# Fitting a nanobody to the helices of SLV.32

The site on SLV.32, a protein from Streptomyces, poses a problem of mixed chemistry. Its largely helical surface sets leucine, alanine and phenylalanine beside arginine, glutamate and glutamine, so a binder must contend with oily, polar and charged groups at close quarters.

Target sequence: MWLPAPEMRGRLRRAAGFTQAQVAQALGVGRVQVARWETGYADPSGVRRTAYSRLLRELMRQHPEASPTAATT

Starting nanobody (VHH): QVQLVESGGGLVQPGGSLRLSCAASGFNMILYTMNWVRQPPGKGLEWVSDINDLYEKKTYVDSVEGRFTIIRDNDKKMVYLQMTSLKTEDTAVYYCAKDPTPRRGHGLEHEGQGTQVTVSS

All structures here, and all gains, losses and ties, come from computation rather than measurement. Residues are numbered sequentially along each chain, not by an antibody scheme. Each design is made from, and compared with, the best one so far, called the template.

## The three loops on the helical face

Problem: How does the starting binder respond to L31->F in CDR1 and P100->A in CDR3?

Solution: The modelled interface deteriorates sharply. Binder L31 originally rests against target F18, A26 and L55, while P100 only grazes target Q25 and A26. The mutant cannot be placed reliably. Phenylalanine may fit the leucine's niche poorly, but the two mutations cannot be judged separately.

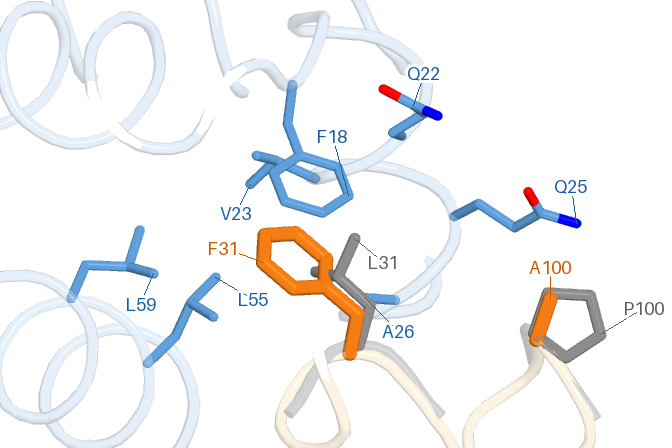
L31->F and P100->A, with old side chains gray, new ones orange and target residues, including F18, A26 and L55, blue. Throughout, dashed lines are the polar contacts of just the one model drawn; a bond that most other predictions lack is treated as absent in the text.

Problem: What follows from E56->T in CDR2 together with P100->E?

Solution: Computed binding goes far down. Binder E56 forms a salt bridge with target R54, which neutral threonine cannot reproduce. That loss is a plausible cause, although the new CDR3 charge may also matter, and there is no dependable pose to inspect.

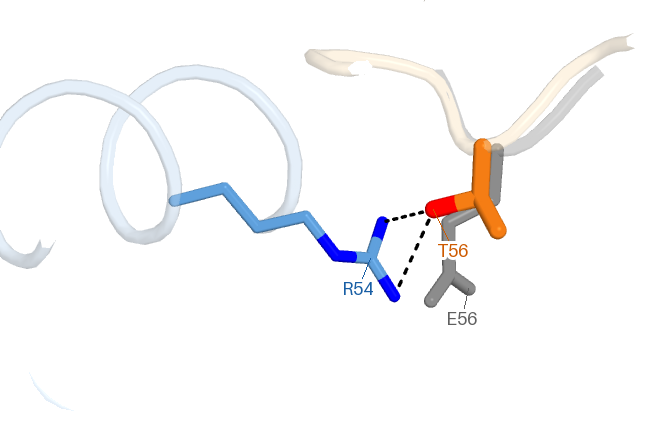
E56->T beside target R54.

Problem: What is the effect of two glycines, N28->G in CDR1 and T101->G in CDR3?

Solution: They are predicted to strengthen binding, and this design becomes the template. Binder position 28 gives up a hydrogen bond to target Q62 and now only skims F18. Binder G101 brushes target A26 as well as Q25. These contacts hardly explain the gain; glycine's backbone freedom may help the loops settle.

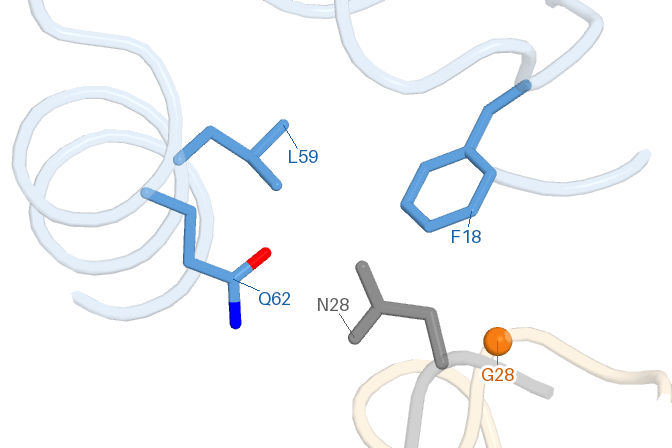
N28->G near target F18, L59 and Q62.

Problem: How does this template take I30->M in CDR1 and E56->R?

Solution: The pair is predicted to destabilize the complex severely. Methionine keeps the isoleucine's contacts with target F18, L55 and E58 and adds L59. Arginine, however, replaces the salt bridge with a positive charge next to target R54, and binder L54 stops packing against that residue. Repulsion is the likelier culprit.

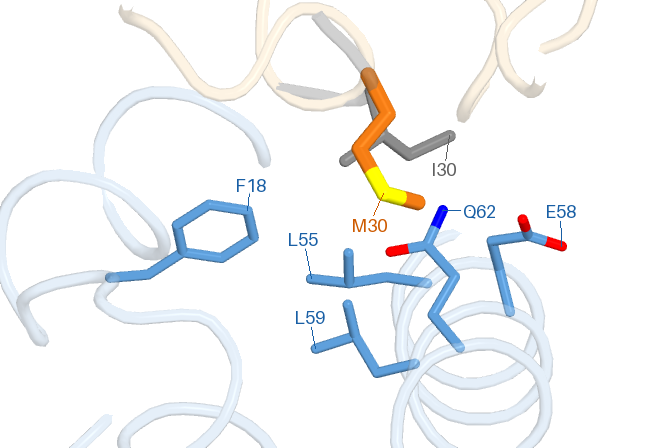
I30->M among target F18, L55, E58 and L59.

Problem: What happens with Y55->F in CDR2 and P100->L?

Solution: The modelled interface improves, and both mutations join the template. Without its hydroxyl, binder residue 55 trades a hydrogen bond to the backbone of target L27 for packing against that leucine, keeping target A51 and leaving V47. Binder L100 covers target Q25 and A26, where proline lay against Q25 alone. Either gain in nonpolar contact could be responsible.

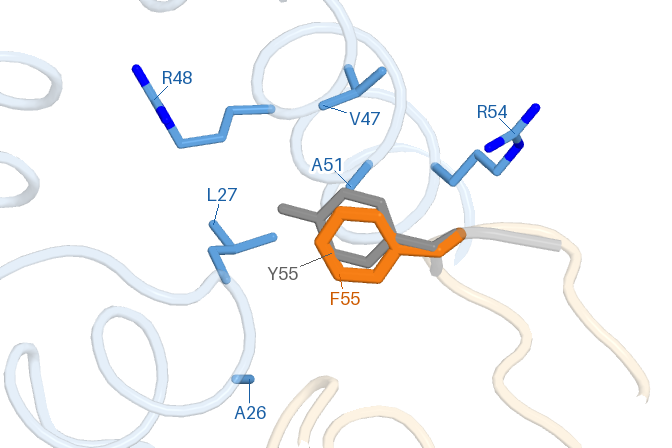
Y55->F with target L27, V47 and A51.

## CDR1 and CDR2 around target A51 and L55

Problem: Where do I30->V and F55->Y take the binder?

Solution: Computed binding drops steeply. Valine reaches the same target residues as isoleucine, F18, L55 and E58, with less bulk. Tyrosine recovers the hydrogen bond to the target L27 backbone and shifts its packing from L27 to V47. The bond may not repay the cost of taking a hydroxyl out of water, or valine may fit too loosely.

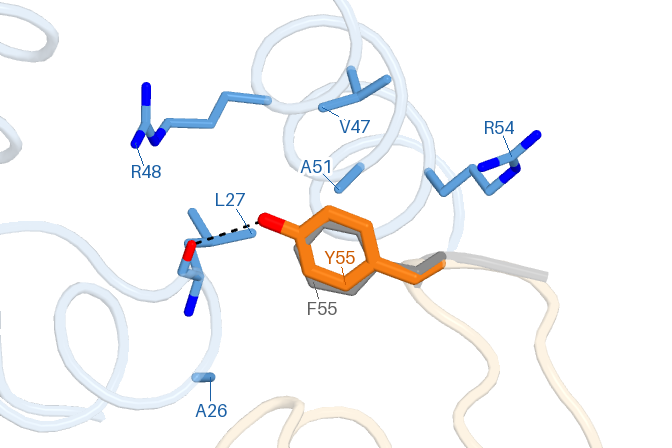
F55->Y next to target L27, V47 and A51.

Problem: What comes of enlarging two binder residues through G28->A and L54->W?

Solution: Binding is predicted to weaken greatly. Alanine sits more firmly on target F18, and tryptophan adds target E58 to the leucine's contacts with A51, R54 and L55. Elsewhere, though, binder I30 loses target E58, binder L31 loses target L55, and binder L100 loses target Q25. The added bulk seems to displace other parts of the interface.

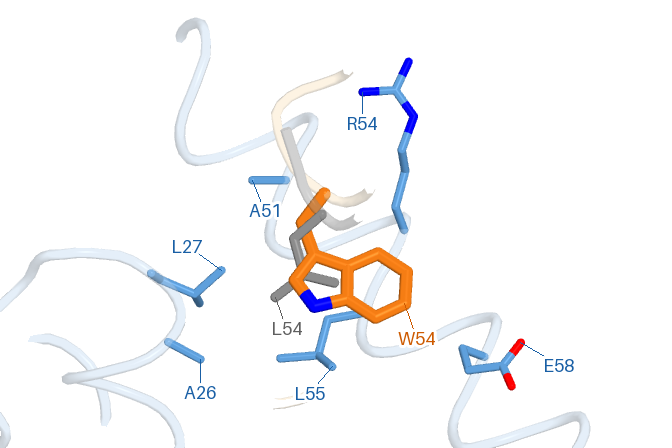
L54->W amid target A51, R54, L55 and E58.

Problem: How does a design carrying L31->Q and L54->V fare?

Solution: Its modelled interface deteriorates badly, with no trustworthy pose. In the template, binder L31 meets target F18, Q22, A26 and L55, and binder L54 meets target A51, R54 and L55. Making one leucine polar and shortening the other probably undermines their shared hydrophobic patch.

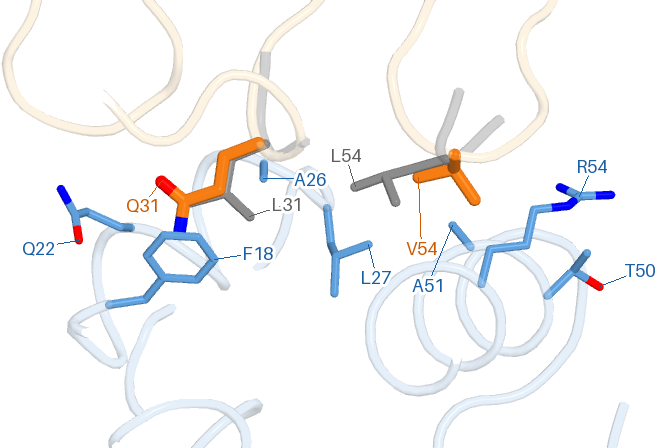
L54->V and L31->Q laid onto the template's pose, with target F18, A26, A51 and R54.

## CDR3 beside target Q25 and A26

Problem: What do L100->Y and G101->S do?

Solution: Computed binding stays about level, and the template is kept. Neither new residue holds a steady contact, whereas their predecessors touch target Q25 and A26. Binder P102 also leaves target G28. Since these losses cost so little, this edge of the interface appears to have some latitude.

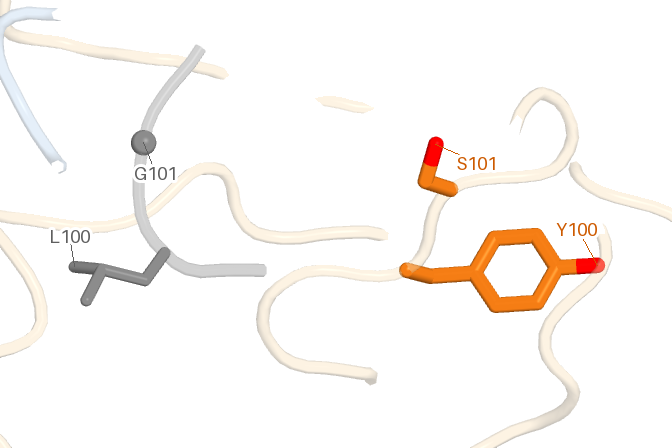
L100->Y and G101->S, with the old binder laid onto the new pose.

Problem: And if L100->Y is paired with G101->M?

Solution: Computed binding goes down. Tyrosine again finds no lasting partner, methionine just grazes target Q25, and binder P102 again leaves target G28. This time binder I30 also loses target E58. Only position 101 differs from the previous design, so alongside Y100 methionine is less suitable than serine, perhaps because of its size.

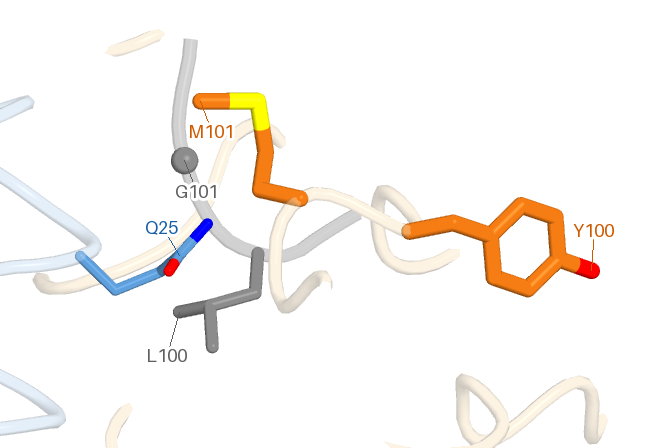
L100->Y and G101->M near target Q25, with the old binder laid onto the new pose.

Problem: What results from adding charges with L100->K and, in the framework, H106->E?

Solution: The mutations are predicted to destabilize the complex. Leucine's packing on target Q25 and A26 gives way to a backbone hydrogen bond with Q25, and binder P102 parts from target G28. Binder position 106 has no steady target contact before or after, so any effect it has is presumably indirect.

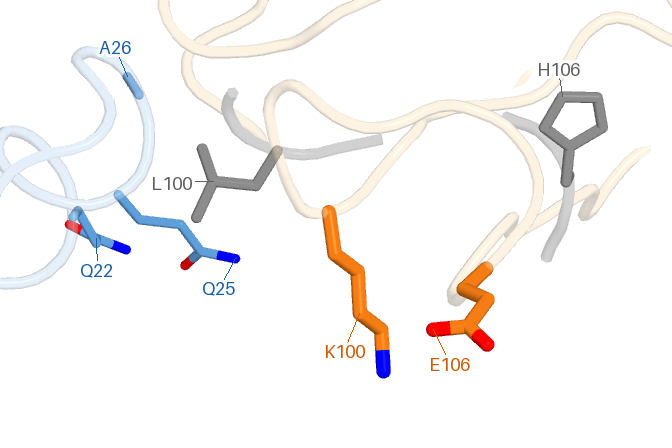
L100->K and H106->E, with target Q22, Q25 and A26.

Problem: How does L100->R with P102->G compare with the template?

Solution: The modelled interface deteriorates. Like lysine, arginine makes a backbone hydrogen bond to target Q25 in place of leucine's packing, and glycine loses the proline's contact with target G28. Similar losses are tolerated in the design with Y100 and S101, so the charge or a floppier loop may contribute.

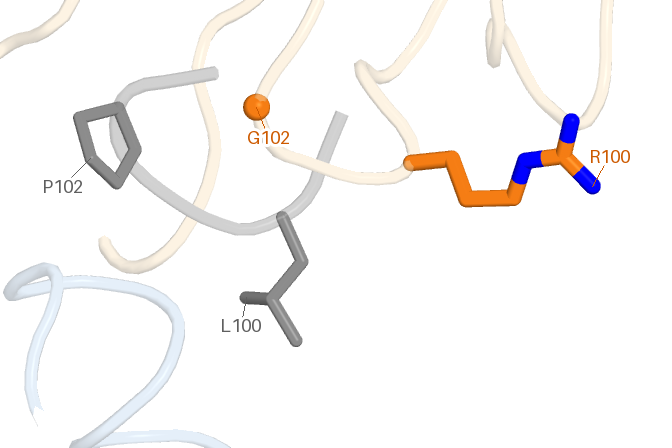
L100->R and P102->G, with the old binder superimposed on the new pose.

## CDR1 near target F18

Problem: What is the outcome of I30->G combined with L100->S?

Solution: Predicted binding weakens drastically, and no reliable pose emerges. Glycine removes the side chain lying on target F18, L55 and E58, while serine replaces the one on Q25 and A26. Given the latitude seen at binder position 100, losing I30 is probably the heavier blow.

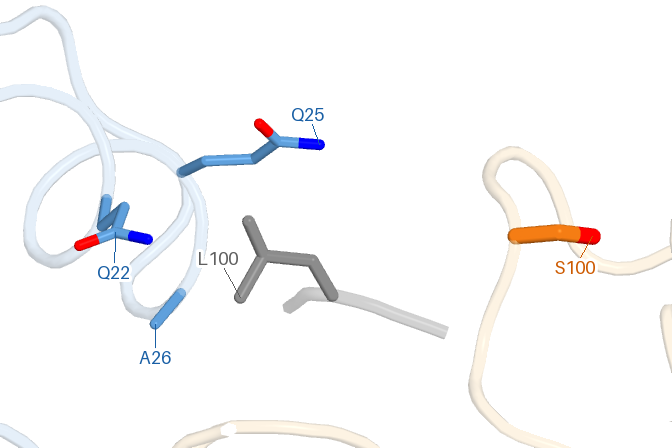
L100->S laid onto the template's pose, beside target Q22, Q25 and A26.

Problem: How do the binder mutations G28->R and E56->Q affect the complex?

Solution: They are predicted to destabilize it greatly. Where glycine only skims target F18, arginine lies against it and hydrogen bonds to target Q62, H63 and the A16 backbone. Glutamine keeps a hydrogen bond to target R54 but not the salt bridge, and binder L31 loses target Q22. The new hydrogen bonds may fail to offset the lost charge pair, or the loop may need its glycine.

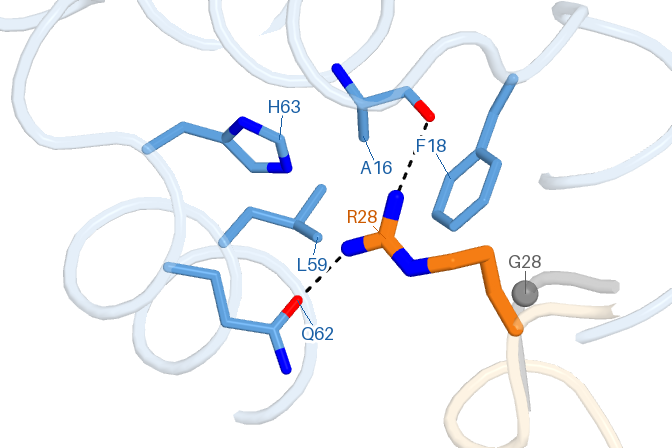
G28->R with target A16, F18, Q62 and H63.

## CDR2 between target L27 and R54

Problem: What do F55->G and L100->I bring about?

Solution: Computed binding falls a long way, and the binder's placement becomes uncertain. Glycine removes the ring that covers target L27 and A51. Isoleucine preserves the nonpolar character of binder position 100, so suspicion falls mainly on the missing ring.

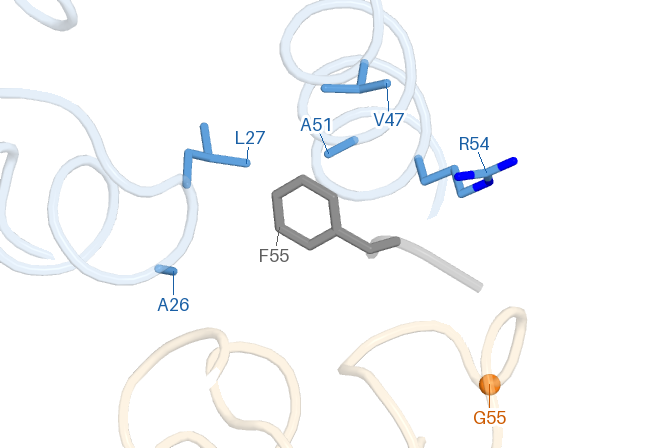
F55->G laid onto the template's pose, near target L27, V47 and A51.

Problem: What happens when G28->N and F55->Y restore two of the binder's starting residues?

Solution: The modelled interface deteriorates markedly. The hydrogen bonds to target Q62 and the L27 backbone return, and asparagine leans on target F18. Meanwhile, binder I30 loses target F18 and binder L31 loses target Q22. The polar contacts may come at the expense of better packing by CDR1.

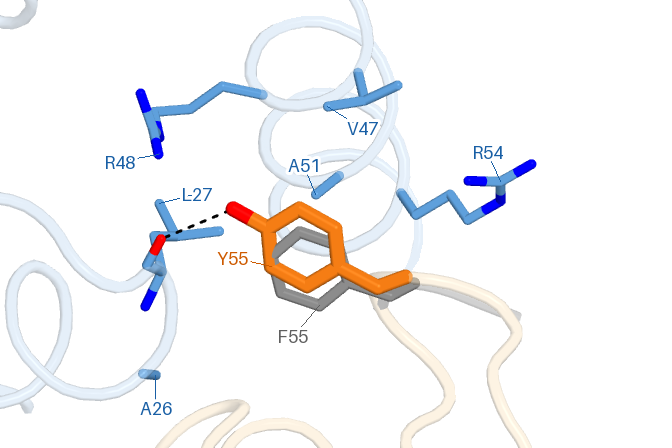
F55->Y alongside target L27, V47 and A51.

Problem: How does the template respond to L54->D with F55->Y?

Solution: Binding is predicted to be far weaker, and no convincing pose is found. Aspartate might in principle pair with target R54, but it replaces a leucine that also covers nonpolar target A51 and L55. Burying a charge there is probably costly, and tyrosine may add to the penalty.

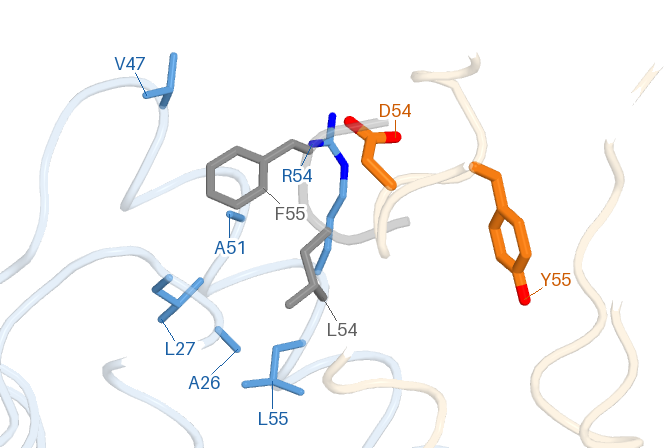
L54->D and F55->Y laid onto the template's pose, with target L27, A51, R54 and L55.

Problem: What is the effect of F55->R together with E56->Y?

Solution: Computed binding goes down sharply. Arginine only brushes target L27 and V47, in place of phenylalanine's packing on L27 and A51. Tyrosine touches and hydrogen bonds to target R54 but supplies no negative charge. The backbone hydrogen bond to that arginine also moves from binder L54 to D53. Lost packing and the lost salt bridge may both contribute.

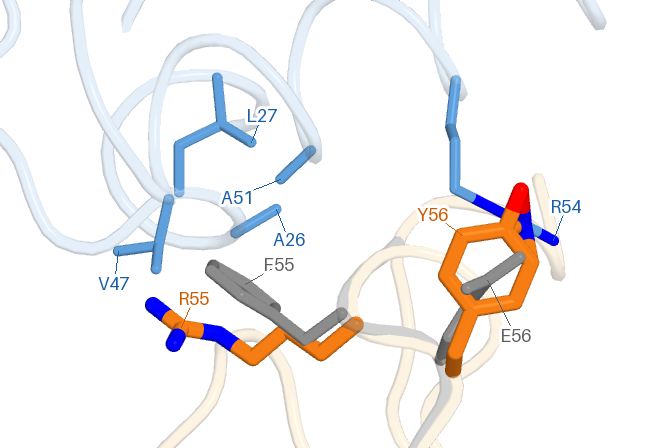
F55->R and E56->Y facing target L27, V47, A51 and R54.

## The whole interface

The best design carries N28->G, Y55->F, P100->L and T101->G. Its predicted binding is much stronger than that of the starting nanobody, although confidence in the modelled interface is only moderate.

Final sequence: QVQLVESGGGLVQPGGSLRLSCAASGFGMILYTMNWVRQPPGKGLEWVSDINDLFEKKTYVDSVEGRFTIIRDNDKKMVYLQMTSLKTEDTAVYYCAKDLGPRRGHGLEHEGQGTQVTVSS

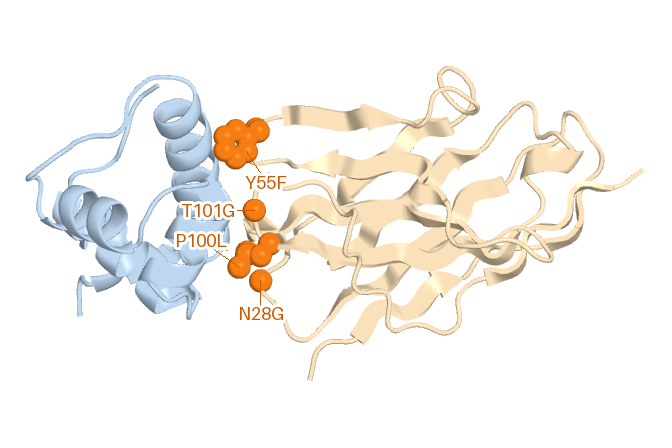
The final complex, with the target pale blue, the binder pale orange and side chains that differ from the start as orange spheres.

The predictions favor a hydrophobic center of closely fitted side chains, although paired mutations leave each position's role an inference. Binder I30 and L31 cover target F18 and L55, binder L54 lies across target A51, R54 and L55, and binder F55 rests on target L27 and A51. Isoleucine and leucine suit the first three positions, and an aromatic ring without a hydroxyl suits the fourth.

Beside this center, they favor a negative charge at binder position 56 to pair with target R54. Binder D75 forms another salt bridge, with target R61, while lying near the like charge of target E58; its importance is untested. Glycine is favored at binder position 28 and a small residue at 101. Binder L100 and P102 add contacts at the edge that appear more negotiable.

The changes to avoid, by these predictions, are shrinking, enlarging or adding polarity to the central side chains, removing or reversing the charge at binder position 56, and placing a charge at 100. Extra hydrogen bonds are a poor trade here when they come with disturbed packing or a lost salt bridge.